Engineer: The target is an Activator of Hsp90 ATPase-like protein from Bacteroidota.

Target sequence: MNELTFEINSNEEIWELFDKDLNIIFIHKFLPNEVIKWWKTDLKTQNGTEFKNLSVRQMEMDVQTDLNGLKKILELNTNQLRIYQFEKPVSDTLEIERLPEKNRDLILKQNGLKHFFFVDFEFVTIGSFESEFINGIEHNPKFENRIAERKRILTKQKTGYNNV

Starting binder: MDFLDVLIEEAIRLNPGAEDKVRQWARDNADYMRKNLNSGNKYYVYQALNVFMKFLKRTAKFDTAQLFGMAQFVKRYIDEKVFPGQ

Structure prediction before any mutation:
Amino acid sequence: MNELTFEINSNEEIWELFDKDLNIIFIHKFLPNEVIKWWKTDLKTQNGTEFKNLSVRQMEMDVQTDLNGLKKILELNTNQLRIYQFEKPVSDTLEIERLPEKNRDLILKQNGLKHFFFVDFEFVTIGSFESEFINGIEHNPKFENRIAERKRILTKQKTGYNNV
Amino acid sequence: MDFLDVLIEEAIRLNPGAEDKVRQWARDNADYMRKNLNSGNKYYVYQALNVFMKFLKRTAKFDTAQLFGMAQFVKRYIDEKVFPGQ
């Protein structure tokens, strides 16, 4: 699986990078218990978009939505988001965030995962089973300098690690 | 050393020139940070961490490499010390 990591200034910046042909969006979000009901109910009401709640655990919630719902979630500019784009419906019994690491990529690919977008602090990590999707992002003029800066940082870290 | 102290020392290790800014910000925000970092609640812990990371970026002027190093350190510390097994 090919991956990119780079700095972002807001979650809305990455909207243009999502595959607009894929309308099945799985989102994992950390939520406090007192906010979980609000997030499930008020996002559905405010957006007019159906949100399928797939699972709820203490401080974590998994939902399935579409591109319209995704766009609204990005506008909230919240952090610690794990966003997955699937080419086919995801089984209600598939616990994406609890898959064993050994077989995770195989199981996700068999279930139609195409791309993921992990927003974490000031960074996004984007992964895909399609190298051309990653190549398209690498050549996006808006992000290419940030991607190049991240590669420079990795090169310096390898040299620093080897020299210490 | 509590969680806030760990964050302060790593930030200063990554950016020694920001030491006075980081220590002063931490003093000014200690009650908020400790309340949320010590809450046992993953959402409030990450909320406080996001506030800290934005301070480092916007006010303390950490560059991209320093922010990445800090983010990687924080994720490892959470996985090993704060919410192990997640």

Analyst: Every structure and outcome here is a computed prediction, and none rests on binding measurements.

Engineer: What does Leu67Lys, in the binder's fourth helix, do?

Analyst: Predicted binding is far weaker than for the starting design, our reference. Leucine rests against the target's Phe123, whereas the lysine variant has no reliable bound arrangement. A charge probably sits poorly in this nonpolar spot.

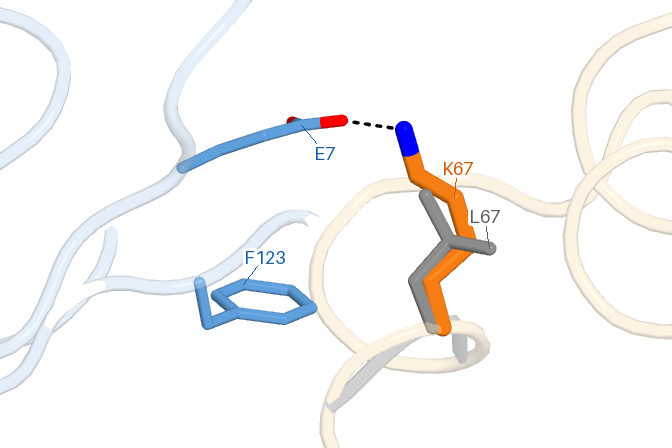
Leu67Lys near the target's Glu7 and Phe123, with the old side chain in gray, the new one in orange and target residues in blue. Each close-up shows one of several predicted models, with close polar atoms joined by dashes; a bond that most other predictions lack is treated as absent in the text.

Engineer: And Val74Ala, further along that helix?

Analyst: Predicted affinity is much lower. Valine touches the target's Phe121, and with alanine the binder cannot be placed with confidence. Trimming the branched side chain to a methyl group may leave a gap in the hydrophobic packing.

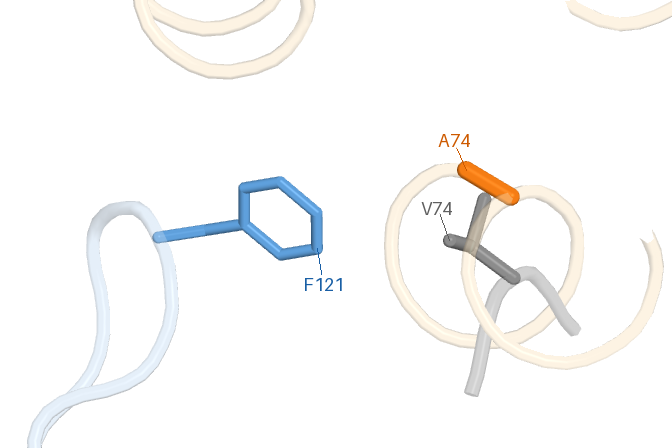
Val74Ala beside the target's Phe121.

Engineer: How does Lys57Tyr, in the third helix, fare?

Analyst: It makes predicted binding far weaker. Lysine forms salt bridges with the target's Glu7 and Glu122, and hydrogen bonds with its Asn9 and the backbone of its Ile8. The variant's position on the target is uncertain, but a neutral ring is unlikely to replace a positive charge between acidic groups.

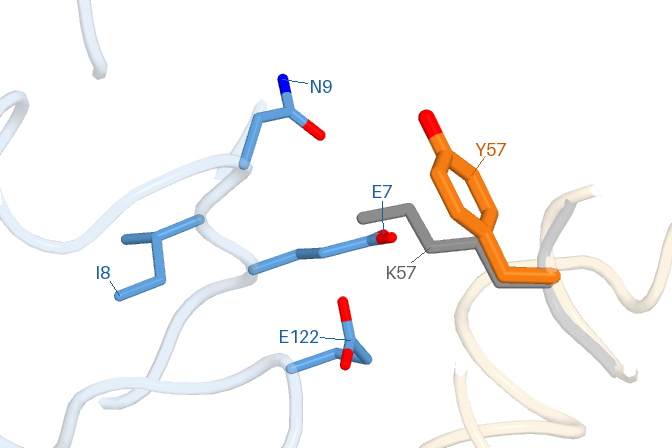
Lys57Tyr laid onto the reference pose, with the target's Glu7, Ile8, Asn9 and Glu122.

Engineer: What about Lys42Ile, early in the same helix?

Analyst: Predicted affinity is about the same, so the reference stays. Isoleucine keeps lysine's contacts with the target's Phe30 and Met59 but gives up the salt bridge to its Glu60. Elsewhere, binder Ala71 comes against the target's Phe121. The salt bridge appears dispensable, perhaps because nonpolar contact does the useful work here.

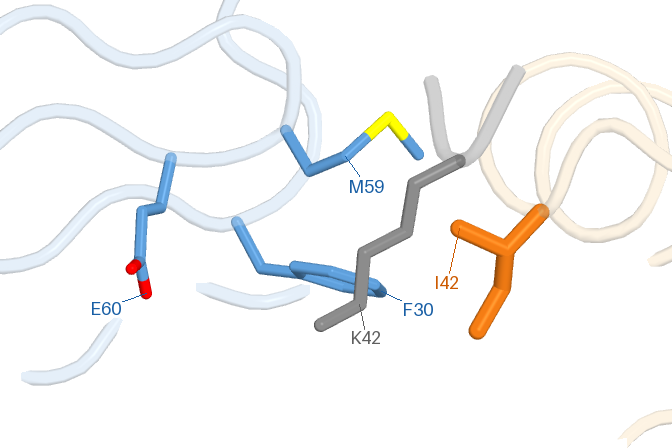
Lys42Ile with the target's Phe30, Met59 and Glu60.

Engineer: What happens with Lys75His, in the fourth helix?

Analyst: Predicted binding is stronger, and this variant becomes the reference. A hydrogen bond replaces the salt bridge to the target's Asp120, and histidine also touches the target's Phe121. Binder Ala71 meets that ring too, while binder Asn41 leaves the target's Met59. Histidine may suit a spot where acidic and aromatic surfaces adjoin, since its ring offers both hydrogen bonding and a flat face.

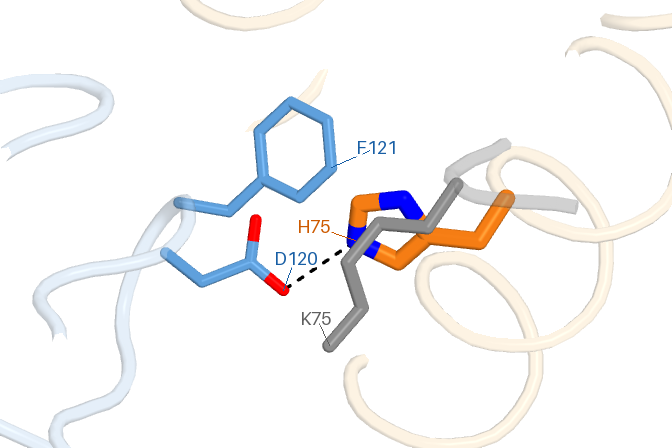
Lys75His beside the target's Asp120 and Phe121.

Engineer: With His75 in place, what does Leu67Asn do?

Analyst: Predicted affinity is far lower. Asparagine still touches the target's Phe123 and adds a hydrogen bond to its Glu7. Among other shifts, binder Lys54 loses its salt bridge to the target's Glu122. Together with the lysine result, this suggests that position 67 needs a hydrophobic side chain, and that a new hydrogen bond cannot compensate.

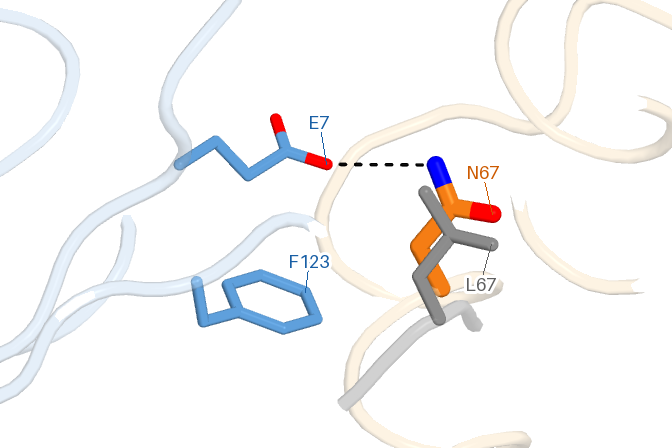
Leu67Asn with the target's Glu7 and Phe123.

Engineer: And Ala71Val, one helical turn away?

Analyst: Predicted affinity is higher, so Val71 joins His75 in the reference. Alanine reaches only the target's Phe121, while valine spans its Phe121 and Phe123. The extra methyl groups probably fill space beside the rings. That seems to outweigh binder His75 slipping off Phe121 and binder Lys57 losing its packing against the target's Glu7, though that salt bridge holds.

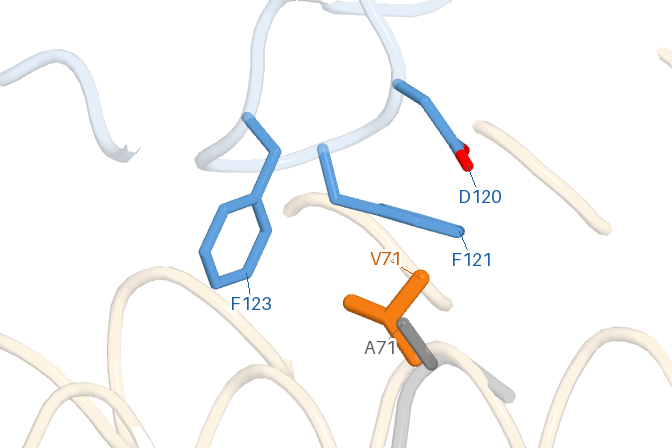
Ala71Val with the target's Asp120, Phe121 and Phe123.

Engineer: How does Lys57Trp compare?

Analyst: Predicted binding is much weaker, and no dependable complex emerges. Like tyrosine, tryptophan removes the charge that pairs with the target's Glu7 and Glu122. A bulky ring probably also fits badly where slender lysine reaches the target's Ile8 and Asn9.

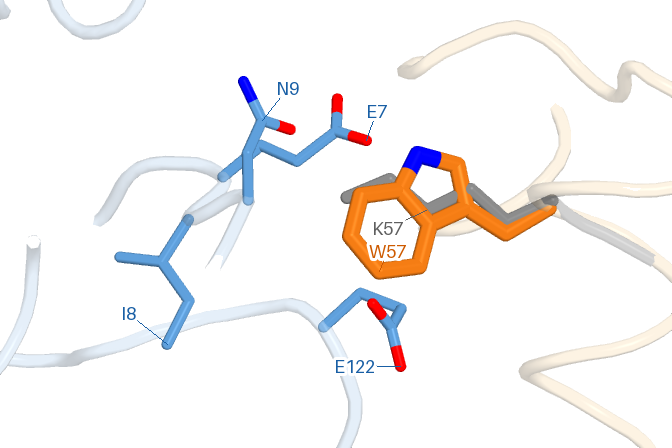
Lys57Trp laid onto the reference pose, with the target's Glu7, Ile8, Asn9 and Glu122.

Engineer: What about Tyr44Phe, in the third helix?

Analyst: It leaves predicted affinity essentially unchanged and is not kept. Tyrosine only grazes the target's Pro32, and phenylalanine makes no lasting contact with the target. The hydroxyl group seems to contribute little.

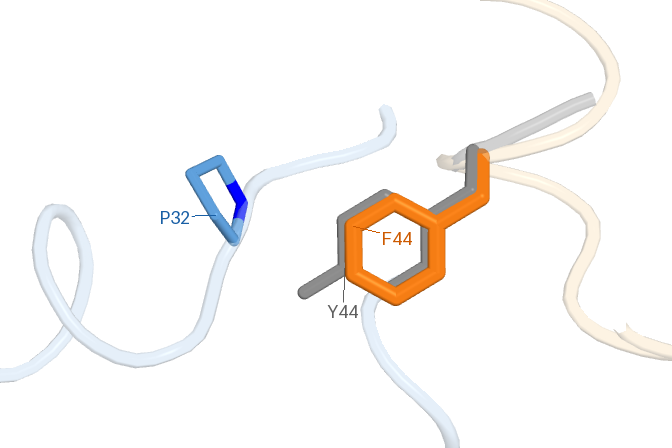
Tyr44Phe near the target's Pro32.

Engineer: What comes of Val74Glu?

Analyst: Far weaker predicted binding. Valine's contact with the target's Phe121 gives way to a complex too uncertain to interpret. Alanine is smaller and glutamate is charged, so both results point to a need for enough nonpolar bulk against that ring.

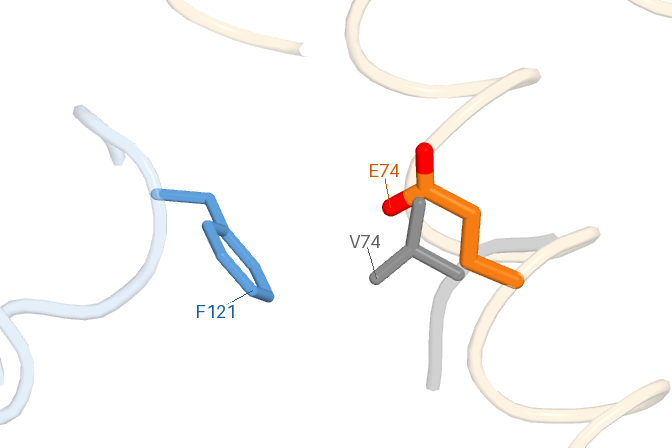
Val74Glu beside the target's Phe121.

Engineer: And Ala65Asn, near the start of the fourth helix?

Analyst: Predicted binding is about as strong as before, so alanine stays. Asparagine keeps the contact with the target's Ile153 and gains a hydrogen bond to its Gln157. However, binder Gln72 loses its own bond to Gln157, and binder Thr64 leaves the target's Glu149. The gains and losses may simply cancel.

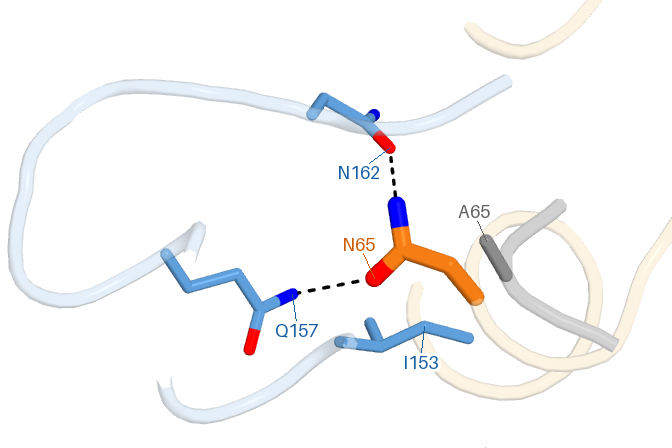
Ala65Asn with the target's Ile153, Gln157 and Asn162.

Engineer: How does Leu49Trp, in the third helix, turn out?

Analyst: Predicted affinity is much lower. Leucine lies against the target's Phe121, and the tryptophan variant finds no trustworthy placement. Both side chains are hydrophobic, so the likely problem is size, with the double ring crowding an already snug site.

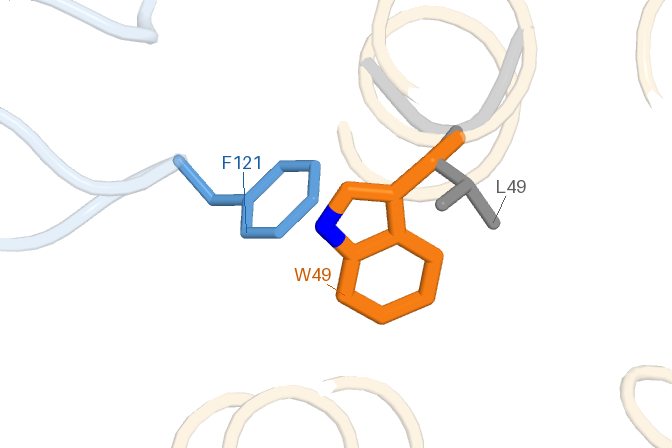
Leu49Trp laid onto the reference pose, beside the target's Phe121.

Engineer: What does Phe68Met, in the fourth helix, do?

Analyst: Predicted affinity is higher, and the reference takes on Met68. Methionine preserves phenylalanine's contacts with the target's Phe123 and Arg150, and also reaches its Ile153 and Leu154. A flexible chain probably follows the target's helix better than a rigid ring. Meanwhile, binder Lys57 settles back against the target's Glu7, and binder Gln72 loses its hydrogen bond to the target's Gln157.

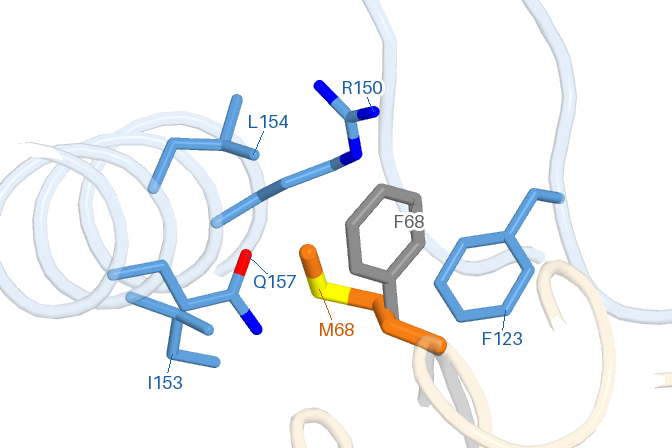
Phe68Met with the target's Phe123, Arg150, Ile153, Leu154 and Gln157.

Engineer: How about Asn41Phe, in the loop before the third helix?

Analyst: Predicted binding hardly changes, so asparagine remains. Either side chain touches the target's Met59, and the larger ring finds no additional partner.

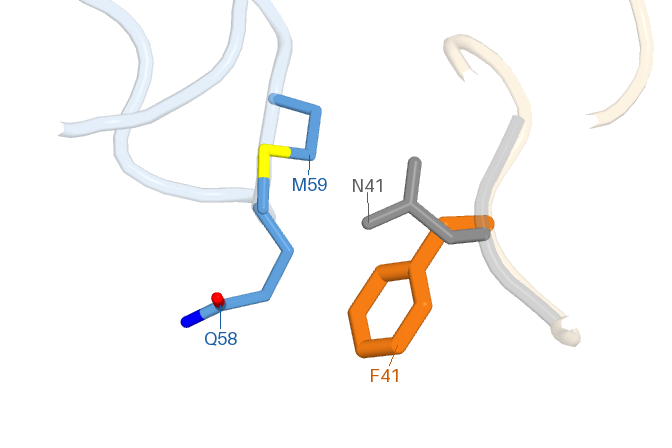
Asn41Phe near the target's Gln58 and Met59.

Engineer: And Ala65Phe?

Analyst: Predicted binding is weaker, and the substitution is dropped. Phenylalanine keeps alanine's contact with the target's Ile153 and adds its Lys156, while binder Gln72 regains the hydrogen bond to the target's Gln157. But binder Met68 loses the target's Leu154. Since the smaller asparagine is tolerated, the ring's bulk may be disturbing the neighboring fit.

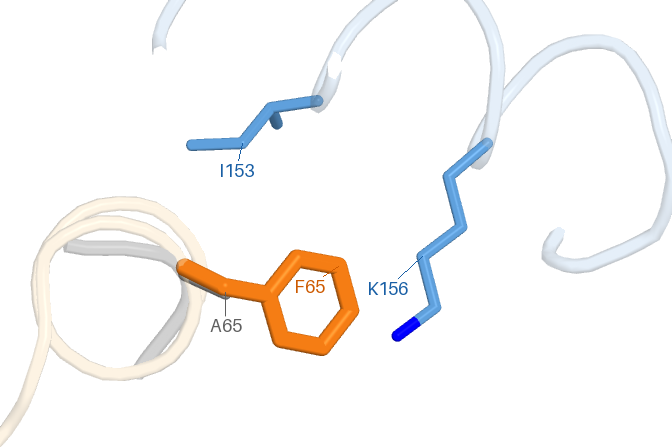
Ala65Phe with the target's Ile153 and Lys156.

Engineer: Which design is best overall?

Analyst: The one carrying Phe68Met + Ala71Val + Lys75His. Its predicted affinity is far higher than the starting design's, and its interface is modelled with confidence.

Final binder: MDFLDVLIEEAIRLNPGAEDKVRQWARDNADYMRKNLNSGNKYYVYQALNVFMKFLKRTAKFDTAQLMGMVQFVHRYIDEKVFPGQ

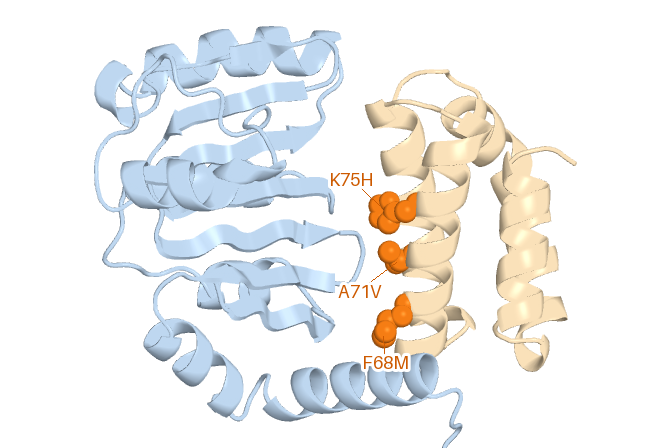
The final complex, with the target in pale blue, the binder in pale orange and the substituted side chains as orange spheres.

Engineer: What does this target want from a binder?

Analyst: The predictions favor medium-sized hydrophobic side chains around the target's Phe121 and Phe123, supplied by binder Leu49, Leu67, Val71 and Val74, with flexible Met68 extending to the target's Ile153 and Leu154. They also favor binder Lys57 between the target's Glu7 and Glu122, and binder His75 beside its Asp120. Binder positions 41, 42 and 44 tolerate the substitutions tried, without benefit. The predictions argue against polar or charged residues at binder positions 67 and 74, shrinking Val74, and bulky aromatic rings at 49, 57 and 65.